Recognizing a basic strand and helix on a GNAT acetyltransferase from Lishizhenia

The target is a GNAT family acetyltransferase from Lishizhenia, one of a family of enzymes that move an acetyl group from acetyl-CoA to a substrate. The site poses a mixed chemical problem. Its strands offer backbone groups that want hydrogen-bonding partners, and among their side chains a few nonpolar ones sit between lysines, an arginine and histidines. A neighboring helix adds more positive charge. A binder must therefore pair with the backbone, cover the greasy patches and answer the charge, all on one small surface. The binder here is a minibinder of 63 residues. No binding was measured for this account: every structure and every effect described is computed.

Target sequence: MKTFNKHFQKTEELDHLVHYMILEVIPEINISKSADLKLDTVQIEDAESYFNNWLTVGEKWNWVGRIIAGEAALKEDLSKDTKHIFNIQLKEETIGLCEYEIKDGNCEIIYFGLKEAFIGKGWAKKAFELLLHRIYQHDLKRVWLHTCSLDAPQAKVFYRNFGFRTYKIQKERVTLWKQKKEQVQ

Starting binder sequence: GTVTELELDNIEEEKIEELLEDNSPEMIIELIEVFIEDGSPEQIEELIEIIIKYLKKKWKKKQ

Here is the predicted structure of the unmutated complex.
Amino acid sequence: MKTFNKHFQKTEELDHLVHYMILEVIPEINISKSADLKLDTVQIEDAESYFNNWLTVGEKWNWVGRIIAGEAALKEDLSKDTKHIFNIQLKEETIGLCEYEIKDGNCEIIYFGLKEAFIGKGWAKKAFELLLHRIYQHDLKRVWLHTCSLDAPQAKVFYRNFGFRTYKIQKERVTLWKQKKEQVQ
Amino acid sequence: GTVTELELDNIEEEKIEELLEDNSPEMIIELIEVFIEDGSPEQIEELIEIIIKYLKKKWKKKQ
């Protein structure tokens, strides 16, 4: 935790809006039978590589949660049966990630994203369909997520196209963190 | 606790004012866009009236 924070520095504080979106009617999903795209469950022995993938995917969108919590917290999450953490694979290449958690019959999609090179090519829609299919295997009351002004500008539209609708807005003061350029080998 | 929340199906003027405190025009626009996309016509009208009232208060204080 503290050692990880030595590699990051505060850049600014700002107010932003967090949009809470809910999917109450799970859409009929026709899973594309592409043998090339899949969700691979992350194992605890893969925590370091996943953590680095998470940093890469989230850098453009100012993701801070795992930066603040650190790699030890990721290992804790990987041990929980309520946490579901995946690499998104296109053939043998990791192109993104997703995470969800189930508590009391409610599913939160915590992270979903692709590496920049794979954005805008239709892979996100297919990967999210796979994610929702995996989520449907649970007995759930609802699926929800939150996204903010600092996320990809298309994120709200993307989720709305799957039937998610905003039900709550929260004003939040956030401290942004950036990885220091100088790294210790 | 310290976080201001607004539920679209339960609009409260004080919460709108807290959301808009010390914010940029971009945040006002973002709030309006959410209601246009997911709010009812009645909710949109209520939000707009509150925003106009808020901006009038802010303008008078600057004078």

On the target, L17, H19 and R165 to K171 lie in strands, while K156 and R160 lie in a helix. The starting binder ran a short strand, residues 4 to 8, along target residues 167 to 171, and set its second helix over H19, R160 and T166.

The first round combined L8Q, F35Y and D38S. L8, at the end of the binder's strand, rested on T166 and I169 and shared a backbone hydrogen bond with Y167. F35, in helix 2, only grazed I169. D38, in the same helix, formed salt bridges with R160 and R165 and hydrogen bonds with T166. The set was predicted to weaken binding greatly, and the starting design stayed the current lead. The model could not place this variant reliably, so it has no new contacts to read. A likely factor is the loss of D38's negative charge between two arginines, though the three mutations were not separated.

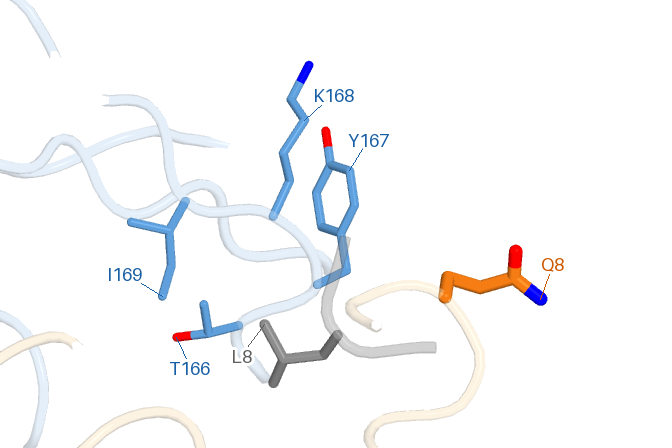
Binder mutation L8Q laid onto the earlier design's pose, with the old side chain gray, the new one orange and target residues T166, Y167, K168 and I169 blue. Here and below, any dashes link polar atoms that lie close in one sampled model; the text follows the consensus of the predictions, so the two can differ.

Next came V3P and E5S, near the start of the binder. V3 lay against Q170; E5 touched K168 and Q170 and formed a salt bridge with K168. Together they were predicted to strengthen binding, and both were carried forward. P3 kept the contact with Q170, and S5 still touched both residues but without the salt bridge. The contacts don't explain the gain; they show only that this salt bridge could be given up.

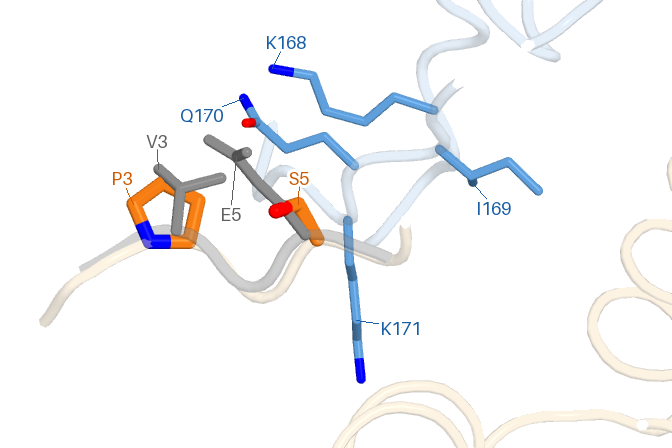
Binder mutations E5S and V3P beside target residues K168, I169, Q170 and K171.

The following round tried L6V, M27E and V34T. L6 paired with I169 through its backbone, M27 in helix 2 covered D15, H16 and L17, and V34 sat against H19, T166 and I169. This set was predicted to weaken binding, so the current lead was unchanged. V6 and T34 kept the listed contacts of the residues they replaced, whereas E27 reached only L17. The lost cover over D15 and H16 may have contributed, even though E30 gained a salt bridge with K156.

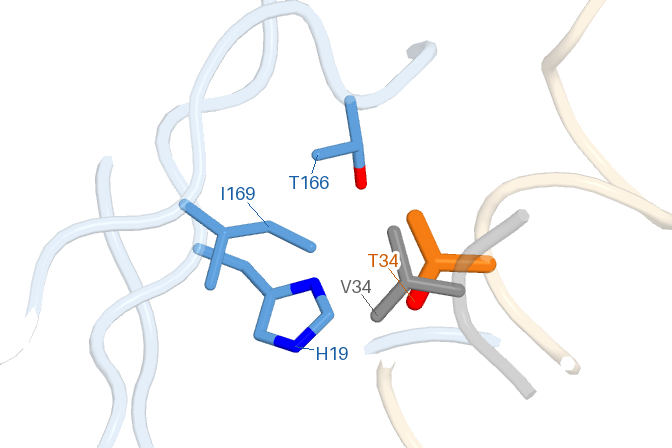
Binder mutation V34T beside target residues H19, T166 and I169.

T4S, E30S and V34S were then tested on the same lead. T4 made a backbone pair with K171, E30 touched L17 and H19 and hydrogen-bonded to H19, and V34 filled the space by H19, T166 and I169. Binding was predicted to weaken greatly, and none was kept. With no reliable pose, the cause can only be inferred: serine is smaller than valine or glutamate and lacks glutamate's charge.

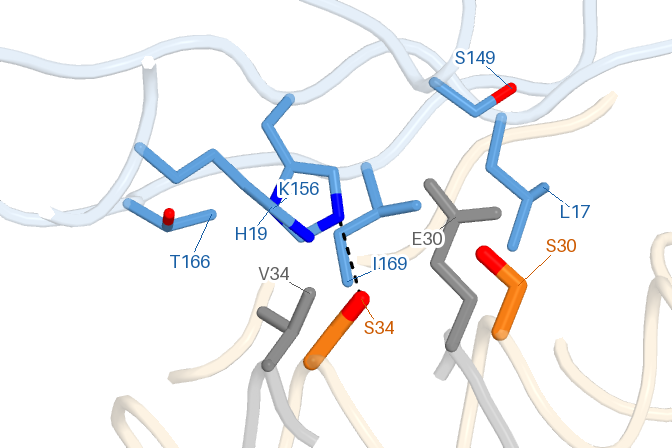
Binder mutations V34S and E30S beside target residues L17, H19, S149, K156, T166 and I169.

Another round joined L19D, E37D and D38Y. L19, in helix 1, lay on K171 and hydrogen-bonded to it through its backbone; E37 rested on R160; D38 held its salt bridges to R160 and R165 and its hydrogen bonds to T166. The combination was predicted to weaken binding by a large margin and was dropped. Again the pose was unreliable. Tyrosine cannot supply aspartate's negative charge to the arginines, which may be part of the reason.

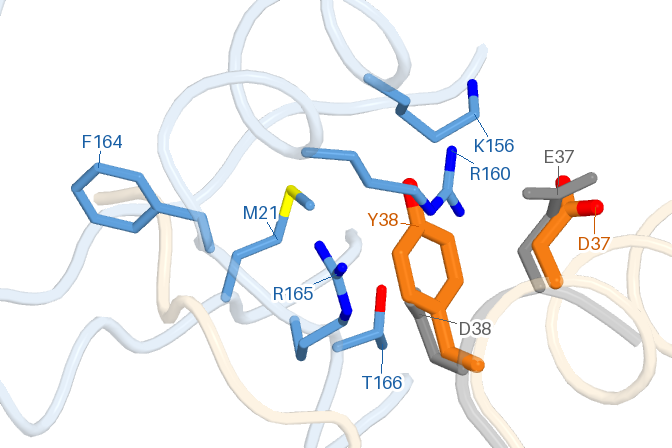
Binder mutations D38Y and E37D laid onto the earlier design's pose, with target residues M21, K156, R160, F164, R165 and T166.

E7M, V34T and I44T followed. E7 sat on K168, V34 kept its place by H19, T166 and I169, and I44, in helix 3, had no steady contact with the target. The set was predicted to strengthen binding and became the current lead. M7 reached Y167 as well as K168, and T34 touched the same three residues as V34. Methionine's nonpolar side chain may suit the tyrosine, but the gain belongs to the set.

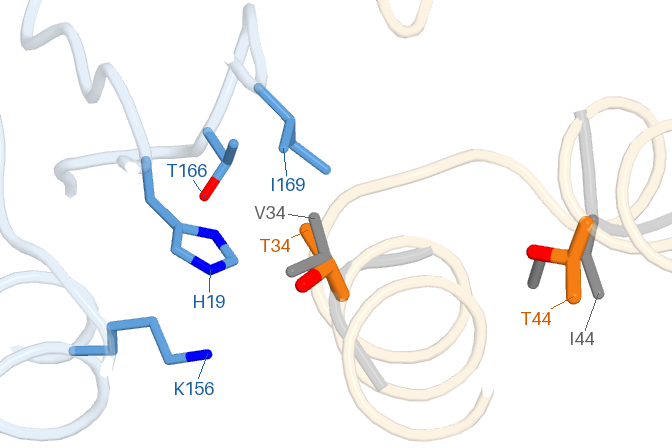
Binder mutations V34T and I44T beside target residues H19, K156, T166 and I169.

M27E returned, this time with K61N. M27 still covered D15, H16 and L17; K61, in helix 3, had no steady contact. The pair was predicted to weaken binding, and the lead stood. E27 kept only L17, and E30 again gained a salt bridge with K156, while S5 lost its contacts with K168 and Q170. Since residue 61 stayed clear of the target, the smaller footprint at position 27 is the likelier cause.

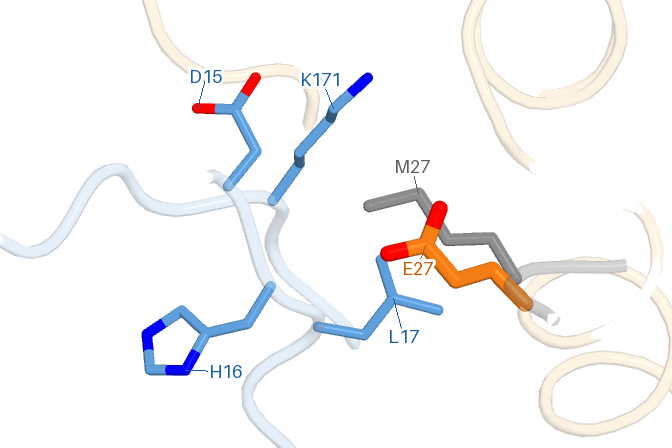
Binder mutation M27E beside target residues D15, H16, L17 and K171.

The next set was S5T, E21K and L31V. S5 touched K168 and hydrogen-bonded to Q170, E21 in helix 1 grazed K171, and L31 in helix 2 grazed I169. Predicted binding was essentially unchanged, and the mutations were not carried forward. T5 kept K168 but not the hydrogen bond, K21 had no steady contact, and V31 brushed L17 and I169. Small gains by E30 and T34 were matched by small losses at M7 and L19, which may be why little changed.

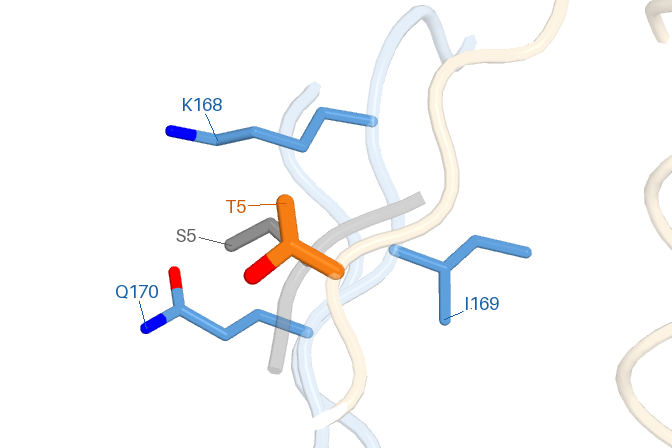
Binder mutation S5T beside target residues K168, I169 and Q170.

L8A, E30Q and D38N were tried together. L8 now covered T166, Y167 and I169 as well as pairing with Y167's backbone; E30 touched L17 and H19, with a hydrogen bond to H19; D38 held a salt bridge with R160 and hydrogen bonds with T166. The prediction was a large weakening, and the lead was kept. No dependable pose emerged. Asparagine resembles aspartate in size but is neutral, so lost charge near R160 is a plausible contributor.

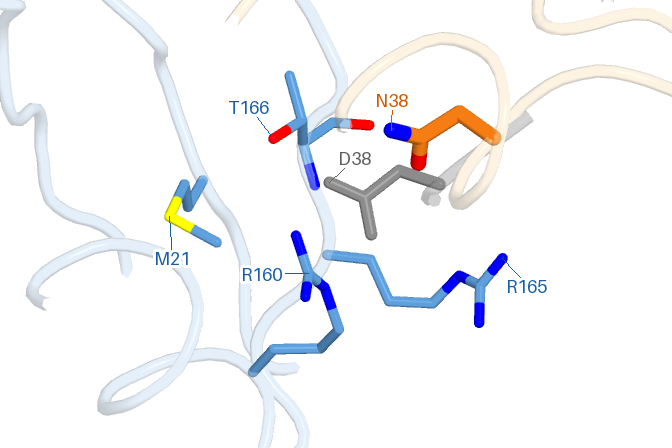
Binder mutation D38N beside target residues M21, R160, R165 and T166.

L19F, N23L and E37L came next. L19 touched K171 and hydrogen-bonded to it through its backbone, N23 had no steady contact, and E37 rested on R160 with a salt bridge. Together they were predicted to strengthen binding, and all three were carried forward. F19 spread over L17, I169, Q170 and K171, L23 touched K171, and L37 stayed against R160 without the salt bridge. The larger aromatic ring, covering more of the strands, probably helped.

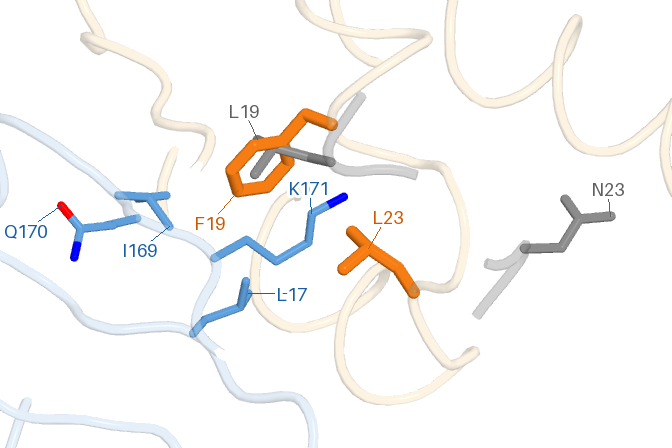
Binder mutations L19F and N23L beside target residues L17, I169, Q170 and K171.

On that new background, M27E was tried once more, with T4P and L31V. T4 paired with K171's backbone, M27 covered D15, H16 and L17, and L31 grazed L17 and I169. This set was predicted to strengthen binding and was kept. P4 held the backbone pair and also rested on K171, V31 settled against I169, and E27 again reached only L17. As E27 lost the same contacts as before, its partners or the new background may have made up for it.

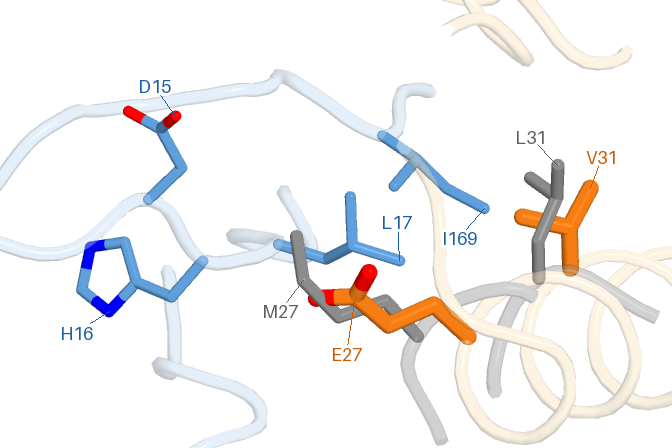
Binder mutations M27E and L31V beside target residues D15, H16, L17 and I169.

F19L was then paired with D22S. F19 covered L17, I169, Q170 and K171, while D22, nearby in helix 1, had no steady contact. The pair was predicted to weaken binding and was set aside. L19 merely grazed K171, although S22 gained a backbone hydrogen bond to K171 and E27 a salt bridge with it. The smaller, non-aromatic side chain probably left the strands less well covered.

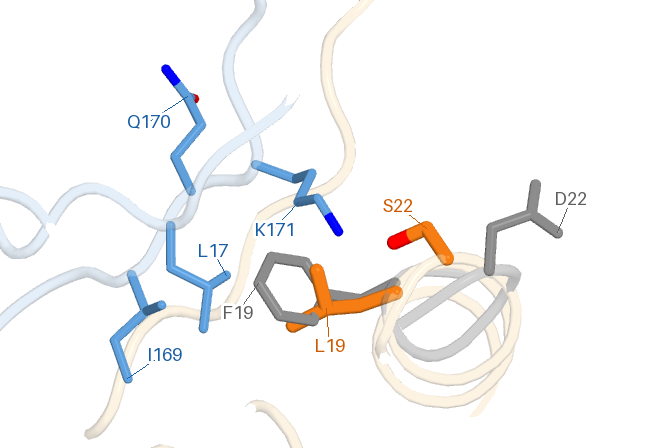
Binder mutations F19L and D22S beside target residues L17, I169, Q170 and K171.

D22S was tested again, now with L6V and Q43N. L6 paired with I169 through its backbone; D22 and Q43, the latter in helix 3, had no steady contacts. The set was predicted to strengthen binding, and all three entered the lead. V6 kept its backbone pair, S22 again hydrogen-bonded to K171 through its backbone, and E27 again gained its salt bridge with K171. F19 let go of K171 but kept L17, I169 and Q170. The added charge pairing may have helped, though it had also appeared in the weaker F19L variant.

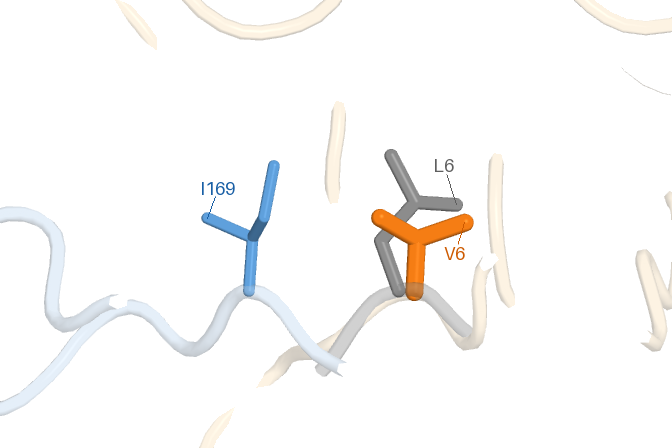
Binder mutation L6V beside target residue I169.

F19I, L23M and L37F formed the following set. F19 covered L17, I169 and Q170, L23 grazed L17 and K171, and L37 lay on R160. Binding was predicted to weaken, and the lead did not change. I19 touched only K171, M23 moved onto L17, and F37 stayed on R160. Isoleucine is smaller than phenylalanine and not aromatic, which fits the lost cover at position 19, despite a new salt bridge between D38 and R165.

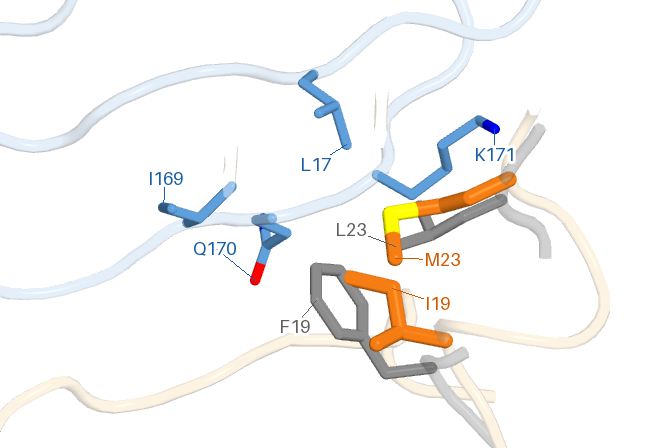
Binder mutations F19I and L23M beside target residues L17, I169, Q170 and K171.

L8K, S22D and E30Q were also combined. L8 covered T166, Y167 and I169 and paired with Y167's backbone; S22 hydrogen-bonded to K171 through its backbone; E30 touched L17, hydrogen-bonded to H19 and formed a salt bridge with K156. The prediction was a large weakening, and none was adopted. The pose was too uncertain to show new contacts. Glutamine cannot keep a salt bridge with K156, and lysine puts a charge where a nonpolar side chain had been; either may matter.

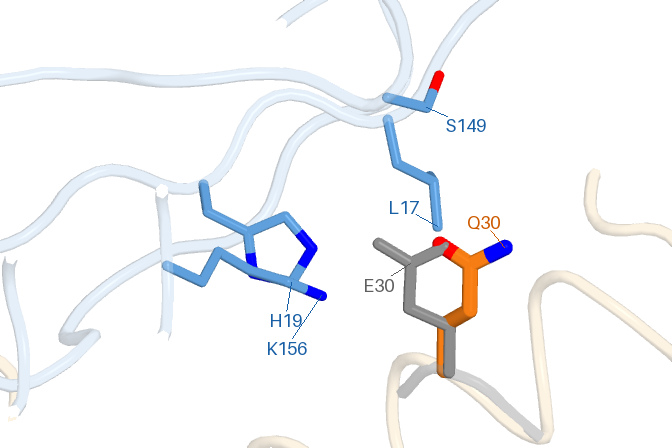
Binder mutation E30Q beside target residues L17, H19, S149 and K156.

The best design overall was therefore the lead set by L6V, D22S and Q43N, predicted to bind far more strongly than the starting design.

Best binder sequence: GTPPSVMLDNIEEEKIEEFLESLSPEEIIEVIETFILDGSPENTEELIEIIIKYLKKKWKKKQ

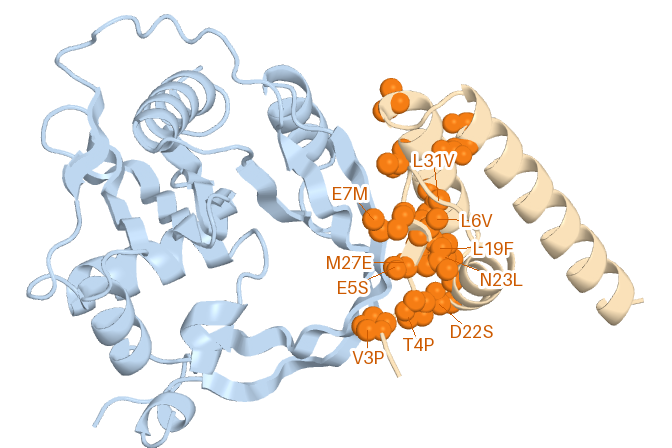
The whole final complex, with the target pale blue, the binder pale orange and the side chains that differ from the start shown as orange spheres.

The predictions favor a binder that pairs its strand, residues 4 to 8, with the backbone of target residues 167 to 171, and keeps a large nonpolar side chain at L8: glutamine, alanine and lysine there each appeared in sets with large predicted losses. They favor an acid at D38, facing R160 and T166, and at E30, near K156 and H19; every neutral replacement fell in a badly weakened set, though never alone. Position 19 seems to want phenylalanine over L17 and I169, since leucine and isoleucine both lost cover there. At position 34, threonine could stand in for valine, while serine appeared only in a failed combination.

Elsewhere charge proved less essential. Serine at position 5, methionine at 7 and leucine at 37 all belonged to improved sets, even though two of them replaced a salt bridge. Position 27 depends on its surroundings: glutamate accompanied predicted losses early and a gain later, so it is best judged together with its neighbors. What the predictions advise against is shrinking or charging L8, neutralizing D38 or E30, and trimming the aromatic ring at position 19.